# Shaping a minibinder interface on an actinomycete DNA repair methyltransferase

## The starting design

The starting design was a helical minibinder of 74 residues, modelled against methylated-DNA--protein-cysteine methyltransferase from Actinomycetes.

Target sequence: MTAERVIDSPLGRLLLTATDRGVSAVSFEADLDVPRDADRSSPQRDCAPSSGQHPSAAHHLERAEAELAEFFAGERRGFTVPLAPPATTELRRAVHNHLAQIPYGTTRTYTQVADSVGRPRATRAIGSACGSNPLPILVPCHRVLRADGSLGGYRGGLEAKRMLLDLESGR

Starting binder sequence: MPEPPEGSSPEEILRFYKRELERAGAPPPYRRMYERSQRALSREEDPEKARKQAKPIRRLFRAALRFALKRAAQ

This is the structural model for those sequences.
């Protein structure tokens, strides 16, 4: 059973999805890329807040919303809400677990992540695994850069990635 | 939610949001977003390319302003 909640953020609206075990997905508005005007018969249920349907799932969403608001205000550096990402491949799981360990205000390169997960020759696959992160922001894939310091890619767009990095650097 | 005047140039839109974010008490990183955006748009001489560059920037500024206003109301 799942619950959903749309929240405002400086990166645009975010769709949060949770199960009773924790937050399972964060989606950027651009990721949704759904022409809501064109599909008026269905979208209300998909976009509606699901608060109250599943007490534990709704509670996780309330916690995540509060923590994300503090994070974007510069008042929080880490998250305490439980996370329950969907099942995925062994490589993706290893990468996402490593991403979760990158400290606030620091960065790693794709090559460093590849080394850390035991795949030093697979930098392109590491990039793909970072892009498949179901929980951006909460699991900080924005903290991974190319070796030359350039941003690489980001599901929320490079402007969003730059804003997150600026927020964390305090500049 | 305040919006820039219809027909505003990309640079006028950025100045509008900078002013509104300051009024709302937005945290410092949003001012750096303005500075980068202003430099990027001032370097673009082709008006159509500048307009295309401004769209994603405007979306982030609008989102940041909505967020700041919501927090200020609490």
């Amino acid at each position: 059973m799942t619950a959903e909640r749309v929240i405002d953020s400086p990166l645009g609206r975010l769709l949060l999805t949770a199960t009773d075990r924790g937050v399972s997905a964060v989606s950027f508005e651009a990721d949704l890329d759904v022409p809501r005007d064109a599909d008026r018969s269905s979208p209300q249920r998909d976009c509606a807040p699901s608060s109250g349907q599943h007490p534990s799932a709704a509670h996780h969403l309330e916690r995540a919303e509060a923590e994300l608001a503090e994070f974007f205000a510069g008042e929080r550096r880490g998250f305490t809400v439980p996370l329950a990402p969907p099942a995925t491949t062994e490589l993706r799981r290893a990468v996402h677990n490593h991403l979760a360990q990158i400290p606030y205000g620091t960065t790693r390169t794709y090559t460093q992540v590849a080394d850390s997960v035991g795949r030093p020759r697979a930098t392109r696959a590491i990039g793909s695994a970072c892009g498949s992160n179901p929980l951006p922001i909460l699991v900080p894939c924005h903290r991974v850069l190319r070796a030359d310091g350039s941003l690489g890619g980001y599901r929320g767009g490079l402007e969003a990635k730059r804003m997150l990095l600026d927020l964390e650097s305090g500049r | 939610m305040p919006e820039p005047p219809e027909g505003s140039s990309p640079e006028e839109i950025l100045r509008f949001y900078k002013r509104e974010l300051e009024r709302a008490g937005a945290p410092p990183p949003y001012r750096r977003m303005y500075e980068r955006s202003q430099r990027a748009l001032s370097r673009e001489e082709d008006p159509e390319k500048a307009r295309k560059q401004a769209k994603p920037i405007r979306r982030l500024f609008r989102a940041a302003l909505r967020f700041a206003l919501k927090r200020a109301a609490q």

Helix 2 of the binder lay along the target helix bearing Arg162, Met163, Asp166 and Leu167. Helix 3 covered the target's Ser9 to Leu11 loop and reached its Glu159, Ala69 and Phe72. Binder Arg36 and Arg71 formed salt bridges with target Asp166 and Glu75, respectively.

All structures and outcomes described here were computed, and none was checked by experiment. Each candidate carried one substitution and was compared with the parent, the best design up to that point.

## Along helices 2 and 3

The first candidate had tyrosine in place of Arg32, a helix 2 residue that rested on target Arg171 and hydrogen-bonded to its backbone. The calculation disfavored it. Tyrosine reached only target Gly170, and although binder Arg36 gained packing on target Asp166, binder Pro29 and Leu60 lost contacts. A flexible hydrogen-bond donor probably suited the end of the target chain better than a rigid ring.

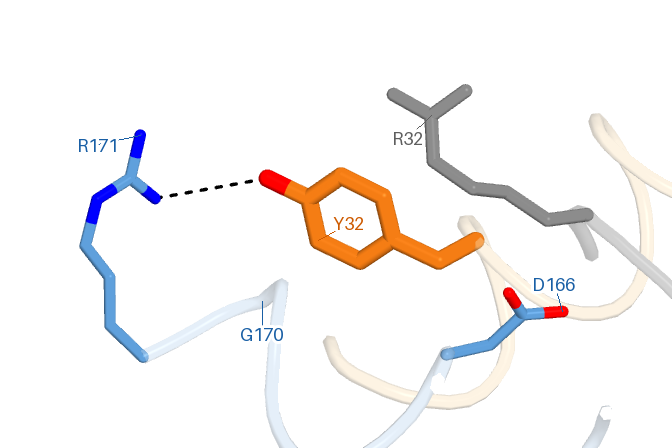
Tyrosine (orange) in place of Arg32 (gray), with target Asp166, Gly170 and Arg171 in blue. Throughout, dashed lines are the polar contacts of just the one model drawn; a bond that most other predictions lack is treated as absent in the text.

On helix 3, leucine was tried in place of Ala64, which packed against target Pro10. This was predicted to destabilize the complex. Leucine kept that contact, but binder Pro29, Tyr30 and Leu60 each lost one, suggesting that the extra bulk pushed the surfaces apart.

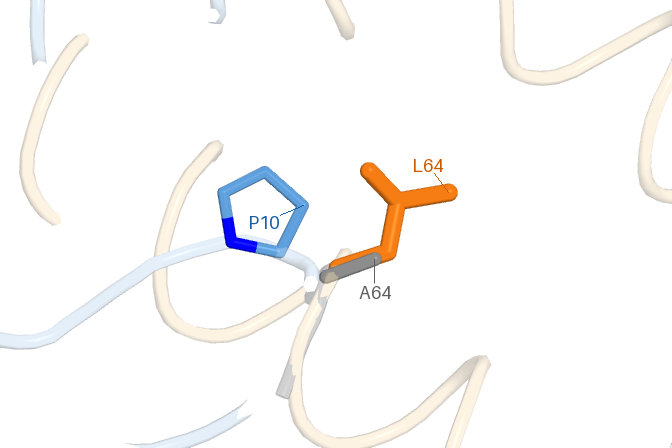
Leucine in place of Ala64, beside target Pro10.

Earlier in the same helix came glutamate in place of Pro56, which had no steady contact with the target. The calculation favored this candidate, and it became the parent. Glu56 packed on target Glu159, while binder Gln53 gained a hydrogen bond to that residue and binder Arg59 gained one to the backbone of target Leu11. Two neighboring glutamates offer no charge attraction, so the benefit may have come from exchanging proline for a good helix former.

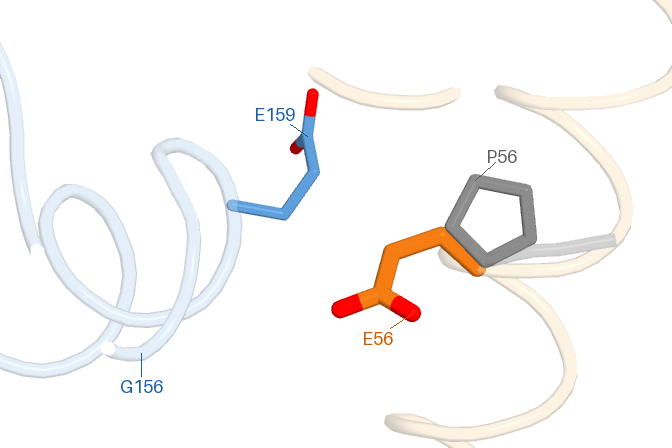
Glutamate in place of Pro56, with target Gly156 and Glu159.

## Around target Met163 and Pro10

Phenylalanine was then introduced in place of Met33, a helix 2 residue lying on target Met163. The substitution was predicted to stabilize the complex and was carried forward alongside Glu56. The ring covered both Met163 and Arg162 of the target, probably offering their long side chains a broader surface. Binder Arg32 also gained a hydrogen bond to target Ser169, and binder Leu60 reached target Ala160.

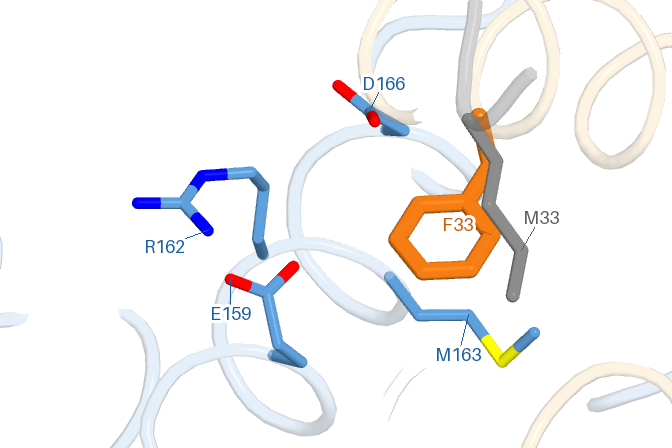
Phenylalanine in place of Met33, with target Glu159, Arg162, Met163 and Asp166.

The next candidate had phenylalanine in place of Tyr30, which packed on target Pro10 and Met163 and hydrogen-bonded to the backbone of target Phe72. The calculation was essentially indifferent, and the parent was kept. Phenylalanine preserved the packing without the hydrogen bond, and binder Arg59 gained a salt bridge with target Glu29. The ring appeared to matter more than its hydroxyl.

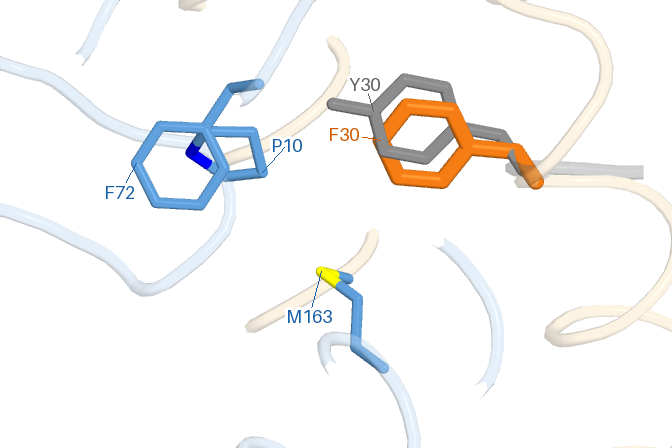
Phenylalanine in place of Tyr30, with target Pro10, Phe72 and Met163.

Isoleucine in place of Ala63 altered another helix 3 contact with target Pro10. It was strongly disfavored by the calculation. The binder could no longer be placed reliably, so no new contacts could be assigned. A side chain branching so near the backbone may have been too wide to fit against the target loop.

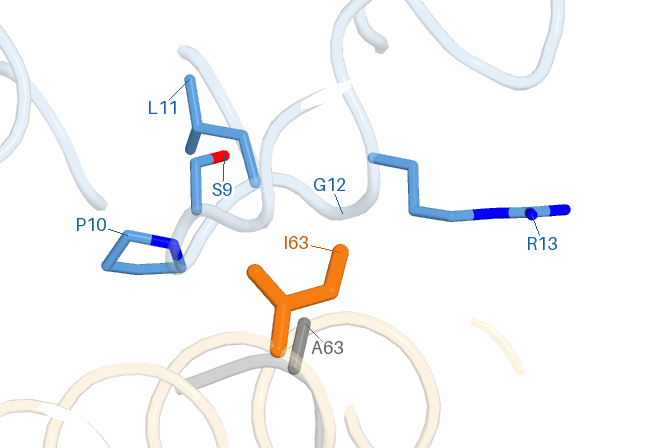
Isoleucine in place of Ala63, overlaid on the parent's pose, with target Ser9 through Arg13.

## Helix 3 and the outlying helix 1

Position 56 was revisited with isoleucine in place of Glu56, which lay against target Glu159. The result was a predicted destabilization of the complex. Isoleucine still touched Glu159, but binder Ile57 lost its packing there, and the hydrogen bonds from binder Gln53 and Arg59 disappeared. The absence of proline therefore seemed insufficient, and glutamate's polarity or greater helical preference may also have counted.

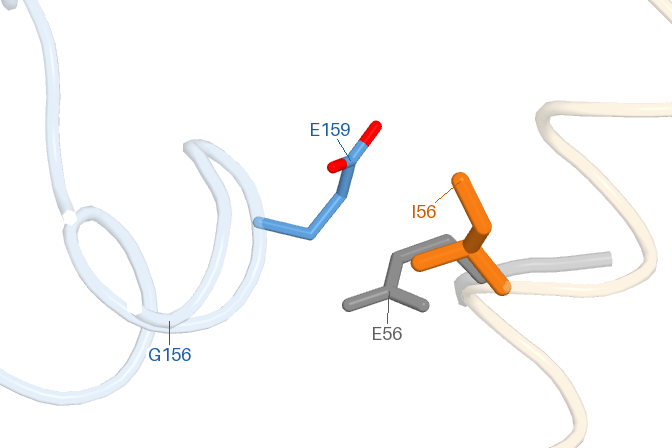
Isoleucine in place of Glu56, with target Gly156 and Glu159.

In helix 1, alanine was put in place of the binder's own Pro10, which made no lasting target contact. Predicted stability was about the same, and the parent stayed. Alanine made no steady contact either, as expected away from the interface.

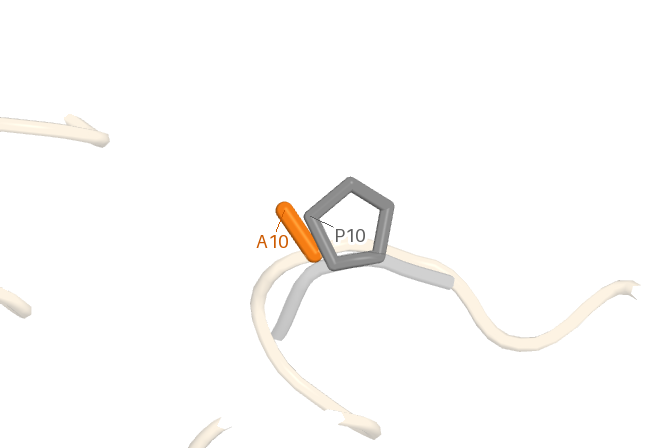
Alanine in place of binder Pro10, with no target residue near enough to be drawn.

Another candidate carried asparagine in place of Leu60, the helix 3 residue seated on target Leu11, Glu159 and Ala160. It was predicted to destabilize the complex severely. Asparagine only grazed target Pro10 and Glu159, and binder Tyr30, Phe33 and Arg36 each lost a contact, though binder Pro29 regained one. A short polar amide probably left this largely nonpolar site unfilled.

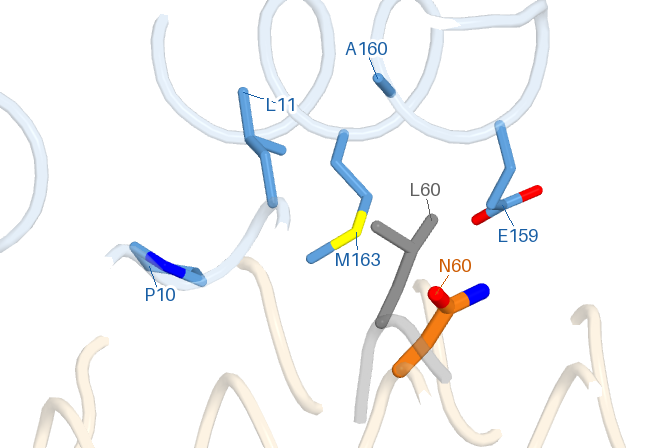
Asparagine in place of Leu60, with target Pro10, Leu11, Glu159, Ala160 and Met163.

One turn along, tyrosine was tried in place of Ala64, whose methyl group met target Pro10. The calculation disfavored it heavily and found no dependable binding arrangement. Together with the milder penalty for leucine, this suggested a tight space in which the cost rose with side-chain size.

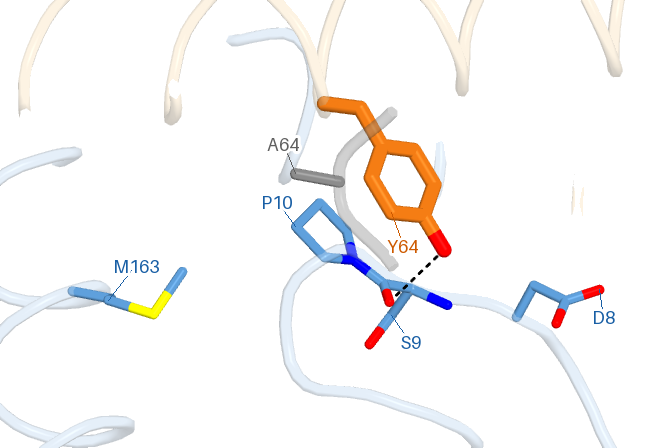
Tyrosine in place of Ala64, with target Asp8, Ser9, Pro10 and Met163.

Next to it, asparagine was examined in place of Ala63, also in contact with target Pro10. This candidate was neither favored nor disfavored appreciably and was not retained. Asparagine packed on target Pro10 and Gly12. The position thus seemed to admit some growth, and the trouble with isoleucine more likely lay in its shape.

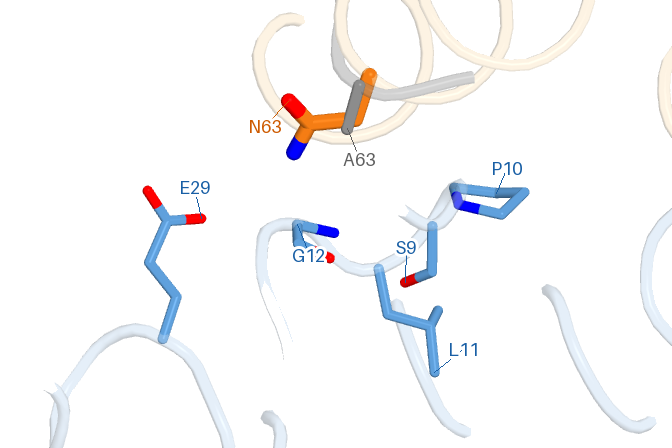
Asparagine in place of Ala63, with target Ser9 through Gly12 and Glu29.

Phenylalanine in place of Leu60 again changed the side chain resting on target Leu11, Glu159 and Ala160. The complex was predicted to be destabilized. The ring kept the first two contacts but exchanged Ala160 for target Met163. On helix 2, Tyr30 lost its hydrogen bond, while Phe33 and Arg36 traded contacts with target Arg162 and Asp166 for ones with Glu159. Hydrophobicity apparently explained the smaller penalty than with asparagine, but leucine's shape fitted best.

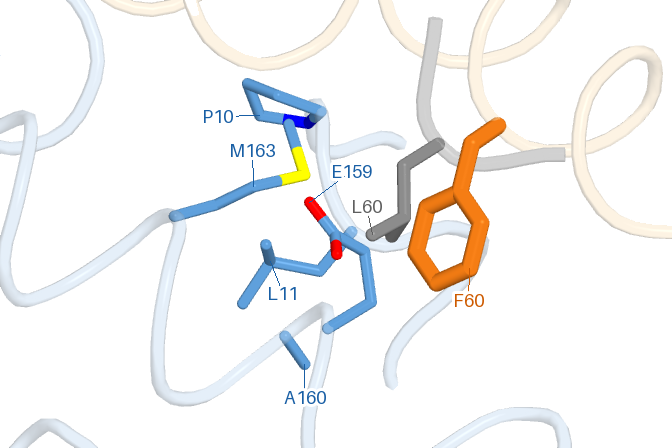
Phenylalanine in place of Leu60, with target Pro10, Leu11, Glu159, Ala160 and Met163.

## The rim of the interface

Near the start of helix 2, tyrosine was introduced in place of Pro29, which touched target Leu167. The calculation favored the substitution, and it joined Glu56 and Phe33 in a new parent. Tyr29 kept the Leu167 contact and took over from binder Tyr30 the hydrogen bond to the backbone of target Phe72. Since that bond merely changed donors, the gain may have reflected fuller packing by the ring.

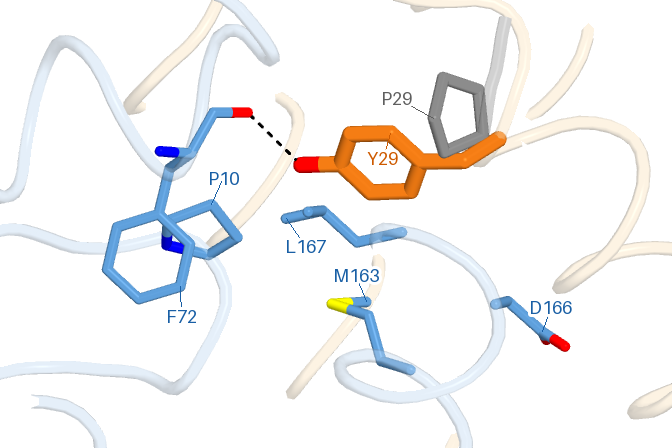
Tyrosine in place of Pro29, with target Pro10, Phe72, Met163, Asp166 and Leu167.

Arginine in place of Lys55 altered a helix 3 residue without a steady target partner. The prediction hardly moved, and lysine was kept. Arginine preserved the charge and likewise found no partner.

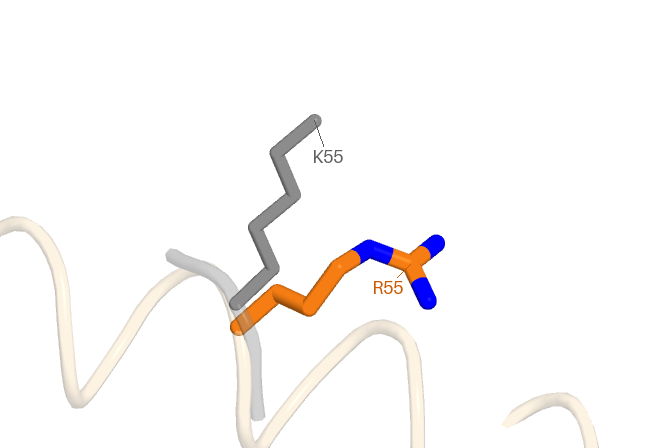
Arginine in place of Lys55, with no target residue near enough to be drawn.

Leucine was also tried in place of Gln53, the helix 3 residue hydrogen-bonded to target Glu159. It left predicted stability roughly unchanged and was not adopted. Leucine packed on Glu159 instead, while binder Arg36 lost its packing on target Asp166. The hydrogen bond therefore seemed replaceable, and unlikely alone to explain the advantage of Glu56.

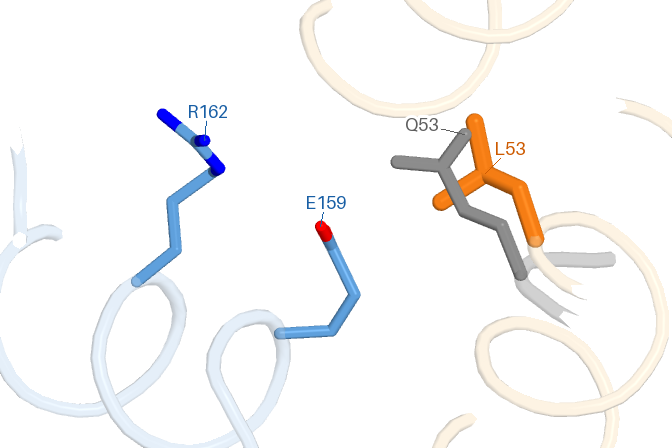
Leucine in place of Gln53, with target Glu159 and Arg162.

## The interface as a whole

The best design combined Tyr29, Phe33 and Glu56. It was strongly favored over the starting design, and its interface was predicted with confidence.

Final binder sequence: MPEPPEGSSPEEILRFYKRELERAGAPPYYRRFYERSQRALSREEDPEKARKQAKEIRRLFRAALRFALKRAAQ

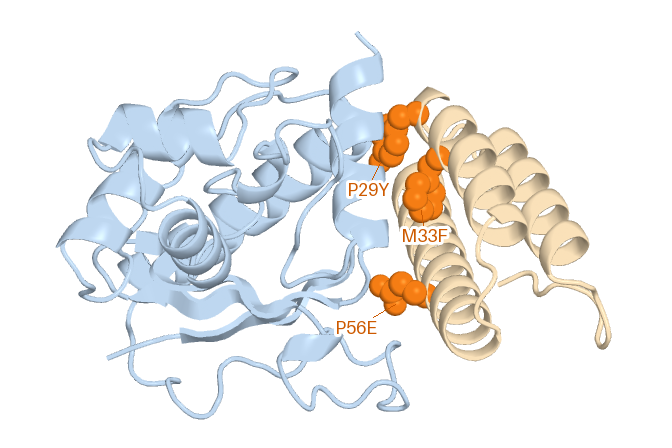
The final complex, with the target in pale blue, the binder in pale orange and the substituted side chains as orange spheres.

The predictions favored a binder with aromatic rings at positions 29, 30 and 33 of helix 2, covering target Pro10, Arg162, Met163 and Leu167, and with arginine rather than tyrosine at 32. On helix 3, they favored glutamate at 56, leucine at 60 against target Leu11 and Ala160, and compact residues over target Pro10: alanine or asparagine at 63 and alanine at 64. Binder Phe67 and the salt bridges from Arg36, Arg59, Lys70 and Arg71 also supported the modelled interface, although these positions were never varied. Binder positions 10, 53 and 55 tolerated the substitutions tried. The changes to avoid, by these calculations, were bulk at 64, isoleucine at 56 or 63, and either a short polar side chain or an aromatic ring at 60.